# Covering a greasy strand face with a charged rim

How does a small protein hold on to a surface that is mostly grease, but edged with charge? The target is a gelsolin-like domain-containing protein from Onchocercidae, the family of filarial worms. The site is a run of strands studded with methionine, leucine and phenylalanine, bordered by lysines, arginines and acids. A binder has to fill the greasy part with side chains of the right shape while pairing its charges sensibly at the edge.

Structures and outcomes here are all computed predictions; nothing was measured in a laboratory.

Target: MCSHQAEFVVAKHVVGFMSIVMDGCIFIWIGRRKRLDTLCFAQHFREMNLIESPNSNHLIDNFTIKLNKLFPDRQVFFSSDLCIEDMSFWNELLQAVKNYVSKNEEIFGVN

Starting binder: MEKEIDKYEKQVDKVLKKAEKEGKGSEEFLKSLSALPKSNNFKNLINALKLFFSEKEVEKVRKIIRKLAEKLLENN

Predicted complex (target, then binder):
Amino acid sequence: MCSHQAEFVVAKHVVGFMSIVMDGCIFIWIGRRKRLDTLCFAQHFREMNLIESPNSNHLIDNFTIKLNKLFPDRQVFFSSDLCIEDMSFWNELLQAVKNYVSKNEEIFGVN
Amino acid sequence: MEKEIDKYEKQVDKVLKKAEKEGKGSEEFLKSLSALPKSNNFKNLINALKLFFSEKEVEKVRKIIRKLAEKLLENN
């Protein structure tokens, strides 16, 4: 079990990234305020929101499925405190995560 | 507990009703969720979250997942 932190600049937003890598499971949090306002669980490319906030949106659900595609052999948790409804932000954020994972393959155990 | 007025129970009920209505919960997927509280991964996740998030935030995650698993097992 390993935890890792990073900071991303995505579409002029500065966001924190934190991951917990476990055996067959990964948790990812992206946010600014260290809050677990949302929690989405995905496995085998199906997802379910476990914690919703009043400002929850479908972009987080879609993002979690895309994270599951990046880690197809794992249970994936995604949590955030972001209230950003801009689709391009989430697309760029996904690209930032992909780049970070590719630069740290030994940490995330991807090929 | 029940007399604590678990504020997360209403949220869990909404999540489960939405999943049933939308047909999201395959048997295998819901079985994975119901098994989470006893898994080593869940224990490790909760302990790791305590290093980065407040106790209140971590307890929210722990209670919601445990309550959700409880209700899934109850419906079986």
């Amino acid at each position: 079990m390993c935890s890792h932190q990073a900071e991303f600049v995505v579409a002029k937003h500065v966001v924190g990234f934190m991951s917990i890598v476990m055996d067959g499971c990964i948790f990812i949090w992206i946010g600014r305020r260290k809050r677990l306002d949302t929690l989405c669980f995905a496995q085998h490319f199906r997802e379910m929101n476990l914690i919703e906030s009043p400002n929850s949106n479908h972009l987080i659900d879609n993002f979690t499925i895309k994270l599951n595609k990046l880690f197809p052999d794992r249970q994936v948790f995604f949590s955030s405190d972001l209230c950003i409804e801009d689709m391009s932000f989430w697309n760029e954020l996904l690209q930032a995560v992909k780049n970070y994972v590719s630069k740290n393959e030994e940490i995330f155990g991807v090929n | 507990m029940e007399k604590e007025i678990d504020k997360y129970e209403k949220q869990v009920d909404k999540v489960l009703k939405k999943a049933e209505k939308e047909g999201k919960g395959s048997e295998e997927f819901l079985k994975s969720l119901s098994a989470l509280p006893k898994s080593n991964n869940f224990k490790n996740l909760i302990n790791a979250l305590k290093l980065f998030f407040s106790e209140k935030e971590v307890e929210k995650v722990r209670k919601i997942i445990r309550k959700l698993a409880e209700k899934l097992l109850e419906n079986n």

The binder is a bundle of four helices. Helix 1 lies along target M48–L50, helix 2 covers F41 and M48, helix 3 runs over M22, F27 and M18, and helix 4 sits against L36 and I51. Each design below changes the working design, which is replaced only when a variant is predicted to improve on it.

## Helix 3 and the loop after it

The first design is L49V + F53N. In helix 3, binder L49 touches target I20 and F27. In the loop that follows, F53 lies against M18, W29, K34 and L36.

With L49V + F53N, the binder is predicted to hold the target far less firmly. V49 now meets L36 instead, and N53 has no lasting contact. Replacing an aromatic ring with a small polar group probably costs greasy contact here, though the two substitutions can't be separated. The starting binder remains the working design.

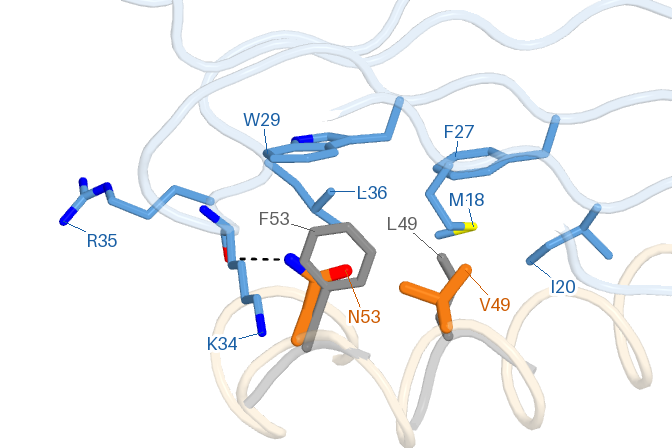
L49V + F53N, with the old side chains in gray, the new ones in orange and target residues including I20, F27, W29 and L36 in blue. These views use one predicted model apiece and draw its polar contacts as dashes; the discussion ignores those that don't recur across predictions.

Next comes A48G + L68T. A48, also in helix 3, rests on target M1 and I20, while L68, in helix 4, only grazes L50.

The A48G + L68T variant is predicted to bind the target better. G48 has little left to touch M1 and I20 with, T68 still just grazes L50, and binder L36 gains contact with F41. These contacts don't explain the gain, and neither substitution can claim it alone. Both carry forward.

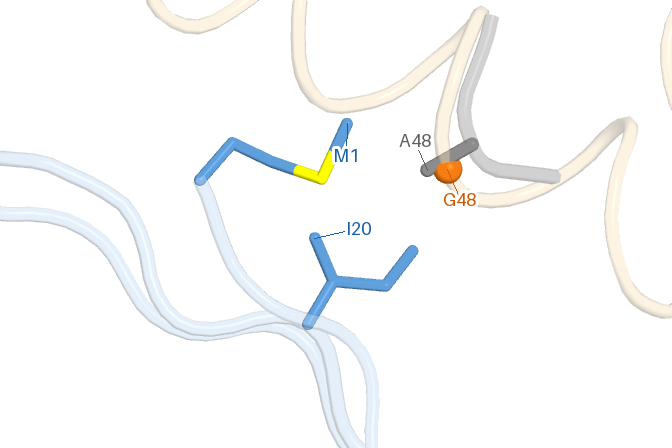
A48G beside target M1 and I20.

## Helix 1 along M48–E52

V15I adds a little bulk to helix 1, where V15 touches target L50.

V15I — predicted call: no difference. I15 reaches M48 as well as L50, but the extra greasy contact seems to add little. V15 stays.

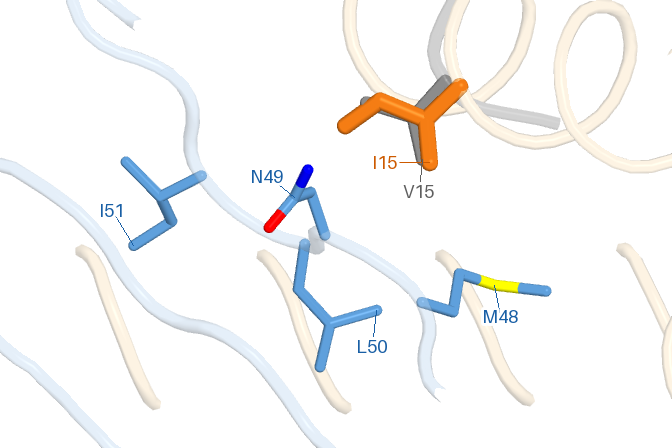
V15I against target M48, N49, L50 and I51.

K18I + F52W pairs a helix 1 substitution with one at the end of helix 3. K18 forms a salt bridge with target E52; F52 lies on Q5 and M18.

With K18I + F52W, the binder is predicted to hold the target just as firmly. I18 loses the salt bridge and touches nothing lastingly, while W52 keeps Q5 and M18 and adds S3, including a hydrogen bond. A loss and a gain may be offsetting each other, but the pair can't show that. The working design is unchanged.

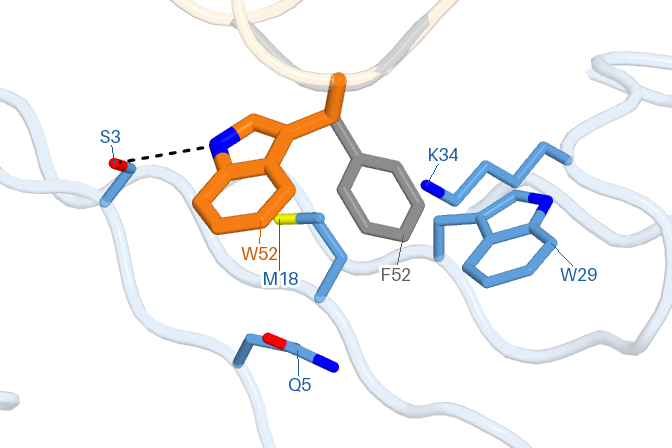
F52W near target S3, Q5, M18, W29 and K34.

## The M22–C25 corner and the helix 4 edge

N41F + E57D alters two polar positions. N41, in helix 3, touches target M22 and C25 and hydrogen-bonds to the backbone of D23. E57, in helix 4, hydrogen-bonds to the backbone of L36 and sits uncomfortably near the like-charged D37.

The N41F + E57D variant is predicted to bind the target worse. F41 keeps M22 and C25 and adds F77, but gives up the hydrogen bond to D23. D57 keeps its bond to L36 and gains a salt bridge with R35. The lost polar contact at D23 is therefore the likelier cause, though not an isolated one. N41 and E57 stay.

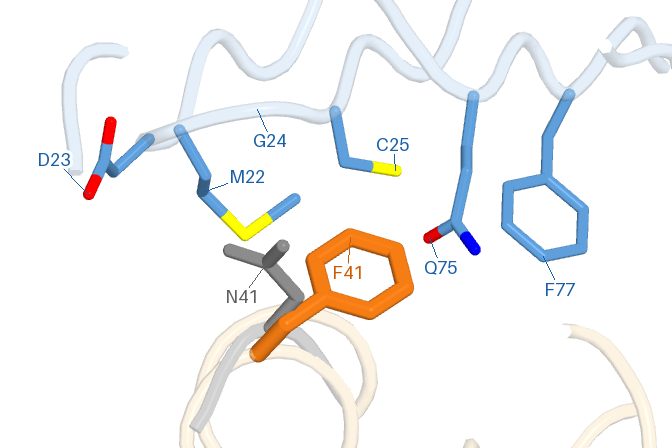
N41F near target M22, D23, C25 and F77.

Q11G + K60E comes next. Q11, in helix 1, lies at the fringe of target L50 and I51. K60, in helix 4, hydrogen-bonds to the backbone of L36 and also touches I51.

Q11G + K60E — predicted call: no difference. G11 only brushes M48, and E60 keeps I51 but loses L36. K18 also loses its salt bridge with E52. Apparently the hydrogen bond from K60 is not essential, at least in this combination. Neither substitution is kept.

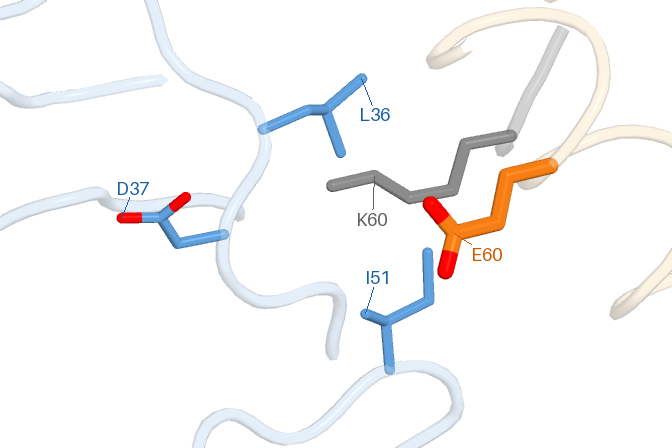
K60E near target L36, D37 and I51.

L33R + K60L returns to K60 and adds a position in the middle of helix 2, where L33 lies against target F41 and L50.

With L33R + K60L, the binder is predicted to hold the target far less firmly, and its pose shifts. R33 finds no lasting partner; L60 keeps I51 but loses L36. Since K60E lost the same hydrogen bond without a predicted penalty, the likelier problem is a charged arginine replacing a greasy leucine. That remains an inference from a paired change. The working design keeps L33 and K60.

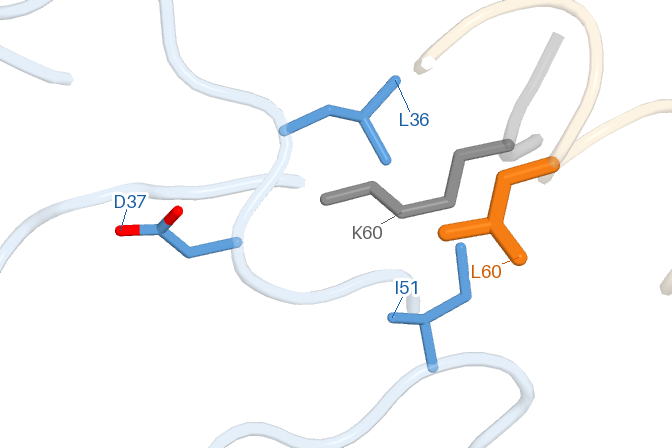
K60L near target L36, D37 and I51.

## Helix 2 over F41 and M48

F29L trims a ring to a smaller greasy side chain. F29, in helix 2, spreads over target F41, A42, Q43, R46, E47 and M48.

The F29L variant is predicted to bind the target better. L29 keeps F41, R46, E47 and M48 while letting go of A42 and Q43. Nearby, K18 swaps its salt bridge with E52 for one with E47. Perhaps leucine's smaller size suits this spot, but the contacts don't settle it. L29 joins the working design.

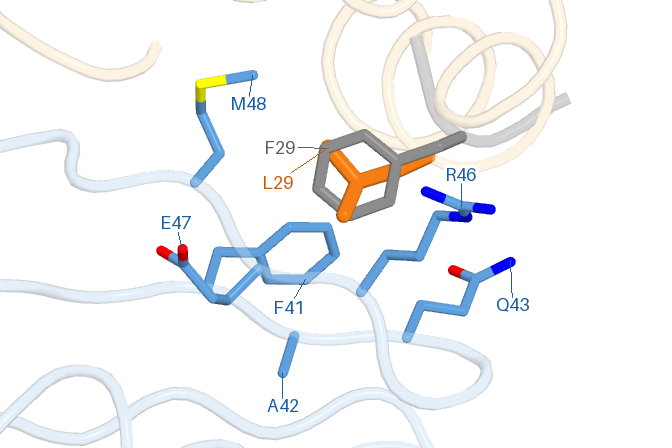
F29L over target F41, Q43, R46, E47 and M48.

E28D shortens the neighboring acid. E28 hydrogen-bonds to target H44.

E28D — predicted call: no difference. The charge is unchanged, but the shorter D28 only skims Q43 and H44. The hydrogen bond to H44 seems to count for little in the prediction. E28 stays.

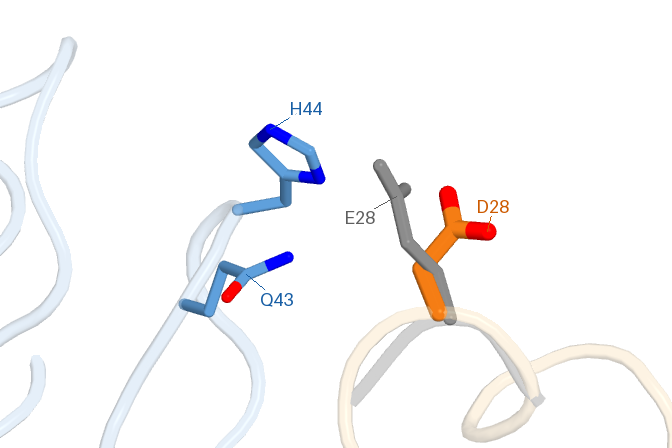
E28D beside target Q43 and H44.

## Helix 4 and helix 1 around L50

I64V removes a little bulk from helix 4, where I64 touches target L50 and I51.

With I64V, the binder is predicted to hold the target just as firmly. V64 touches the same two residues, so the slightly smaller greasy side chain seems to be enough. I64 is retained.

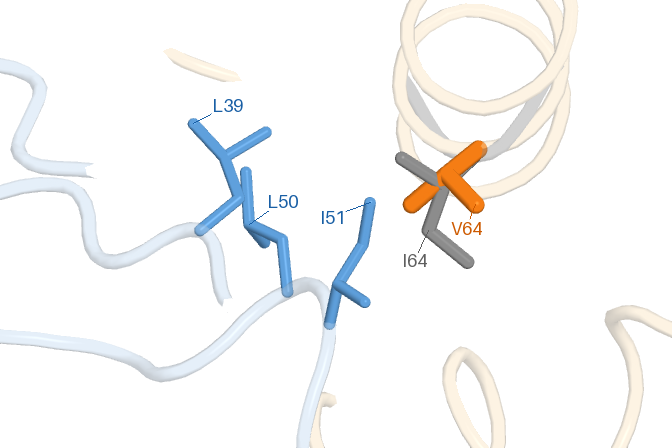
I64V against target L39, L50 and I51.

V15I + N47D revisits helix 1, where V15 now touches target M48. N47, in helix 3, sits at the margin of M1.

The V15I + N47D variant is predicted to bind the target about as well. I15 touches both M48 and L50, D47 stays marginal, and Q11 gains a hydrogen bond to E52 while L33 loses M48. Small gains and losses may cancel. Neither substitution is adopted.

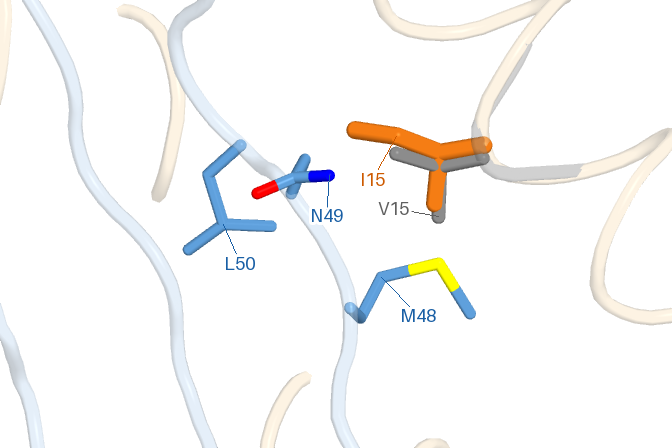
V15I, from the V15I + N47D design, against target M48, N49 and L50.

V15I + E59L keeps the isoleucine and changes a helix 4 residue, E59, that has no lasting contact with the target.

V15I + E59L — predicted call: no difference. I15 again spans M48 and L50, and L59 is as idle as E59 was. L33 loses M48 and V61 loses L36. A residue that doesn't touch the target has little direct way to help. The working design stands.

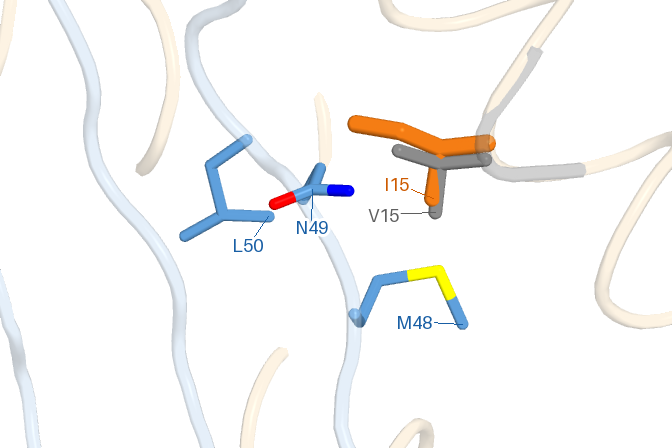
V15I, from the V15I + E59L design, against target M48, N49 and L50.

## The F77 patch and the K24 loop

L36F + K67L puts a ring in helix 2 and a greasy side chain in helix 4. Binder L36 touches target F77; K67 touches nothing on the target.

With L36F + K67L, the binder is predicted to hold the target more firmly. F36 keeps F77 and also reaches C25, while L67 remains without target contact. The larger aromatic side chain plausibly covers more of this greasy patch, but K67L came along and its share is unknown. Both carry forward.

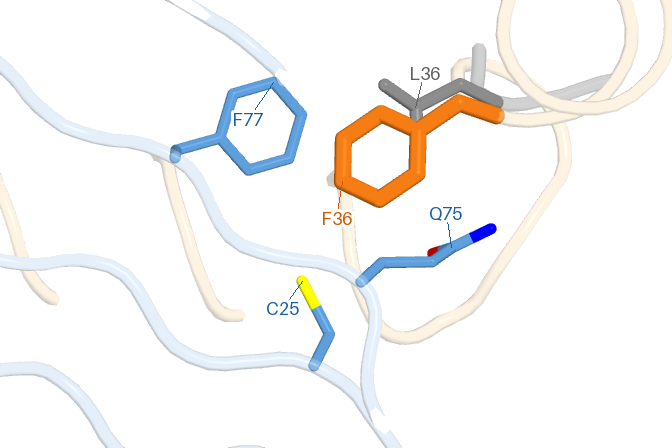
L36F near target C25, Q75 and F77.

K24P changes the loop between helices 1 and 2. K24 forms salt bridges with target E47 and D61.

The K24P variant is predicted to bind the target worse. P24 has no lasting contact, and E28 also loses H44. Proline carries no charge to answer the two acids, which probably accounts for much of the drop. K24 stays.

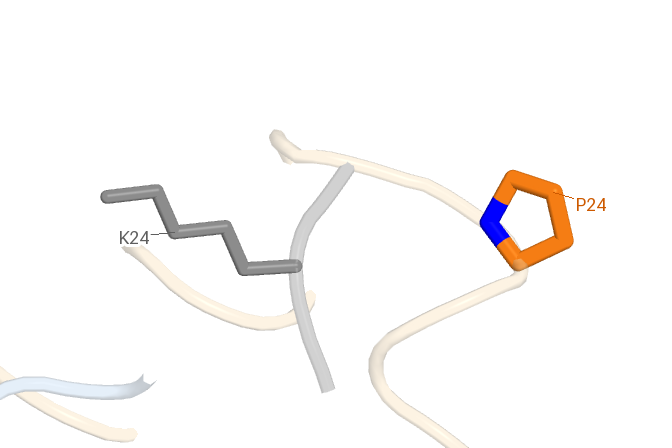
K24P, with the old binder laid onto the new pose and no target residue close enough to be drawn.

## The M1–S3 edge and the outer rim

L51E places an acid near the end of helix 3, where L51 just brushes target S3.

L51E — predicted call: no difference. E51 forms a hydrogen bond to S3, a polar match that seems to bring little at this edge. L51 stays.

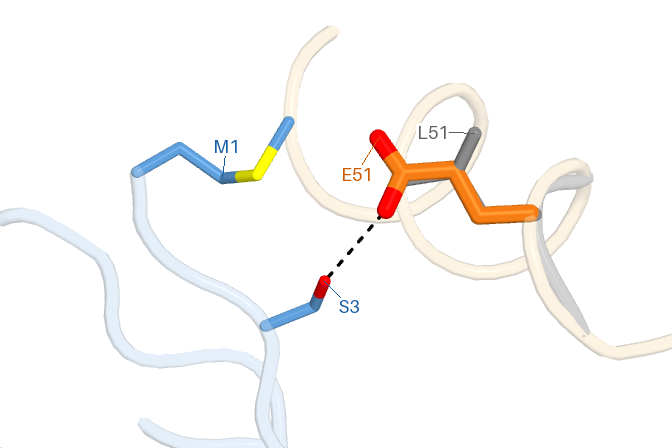
L51E near target M1 and S3.

N44K + L51E repeats that acid and adds a lysine. N44, in helix 3, touches target M1 and M22.

With N44K + L51E, the binder is predicted to hold the target just as firmly. K44 keeps M22 but drops M1, E51 again bonds to S3, and N41 trades C25 for D23. Position 44 seems to tolerate the longer, charged side chain in this pairing. Neither substitution is kept.

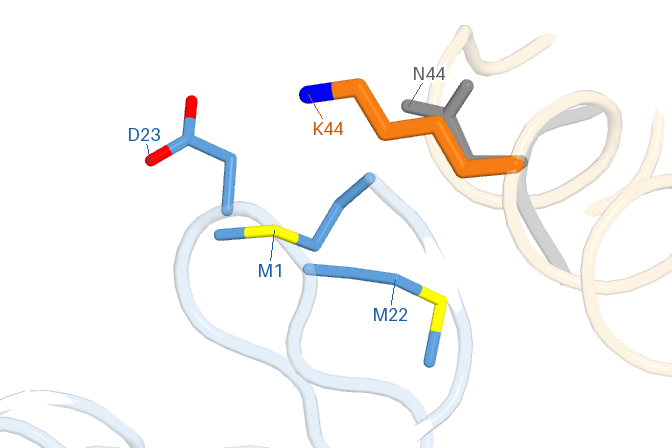
N44K near target M1, M22 and D23.

K18V + F53R tests two familiar positions. K18 again forms a salt bridge with target E52, and F53 lies on W29, K34 and L36.

The K18V + F53R variant is predicted to bind the target worse. V18 loses the salt bridge, while R53 touches the same residues as F53 did. A positive charge beside K34 is a plausible cost, though the loss at K18 may contribute. The working design is unchanged.

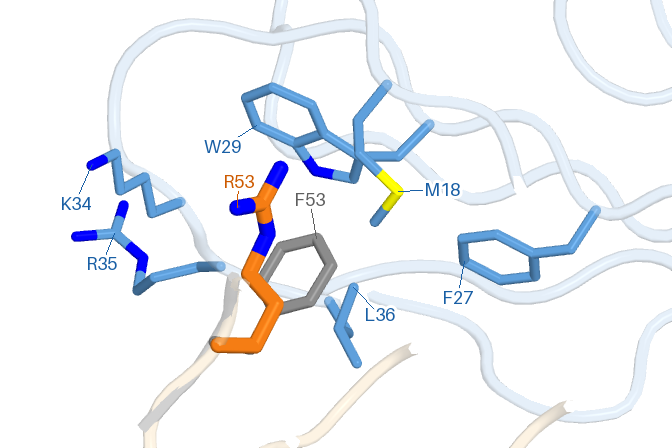
F53R near target W29, K34, R35 and L36.

The best design overall is therefore the starting binder with F29L, L36F, A48G, K67L and L68T. It is predicted to bind far better than the start.

Final binder: MEKEIDKYEKQVDKVLKKAEKEGKGSEELLKSLSAFPKSNNFKNLINGLKLFFSEKEVEKVRKIIRLTAEKLLENN

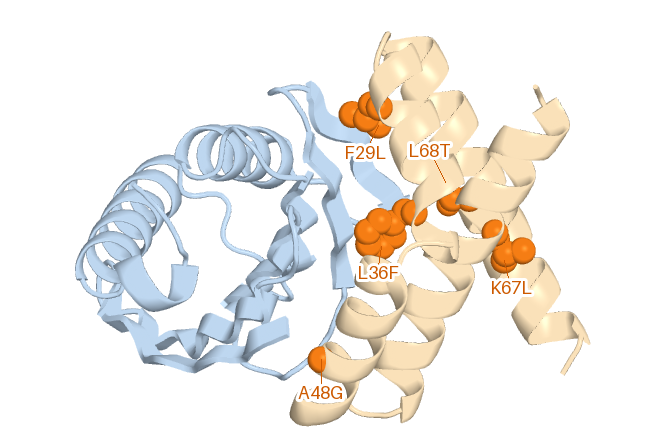
The whole final complex, with the target in pale blue, the binder in pale orange and the side chains that differ from the start as orange spheres.

## What this target wants from a binder

The predictions favor a greasy core. Position 33 should probably stay leucine against target F41, M48 and L50, since the design that put arginine there fell far behind. Position 29 favors leucine over phenylalanine, the clearest result in the core because it was tested alone. Position 36 appears to suit phenylalanine, facing C25 and F77, with the caveat that K67L came with it. Positions 15 and 64 accept either valine or isoleucine.

At the loop after helix 3, keep an aromatic side chain at position 53: both designs that replaced F53 were predicted to be worse, though each carried a second change.

Around the rim, match the charges. K24 facing E47 and D61 is the best-supported case. Asparagine at 41, bonded to the backbone of D23, looks worth keeping. K18 is less certain: losing its salt bridge coincided with no change in one design and a decline in another. The hydrogen bonds made by E28 and by a glutamate at 51 seem to matter little.

Avoid burying a charge in the greasy center, removing the lysine that faces the acids, or assuming that one more contact means tighter binding. Several variants here gained contacts without any predicted benefit.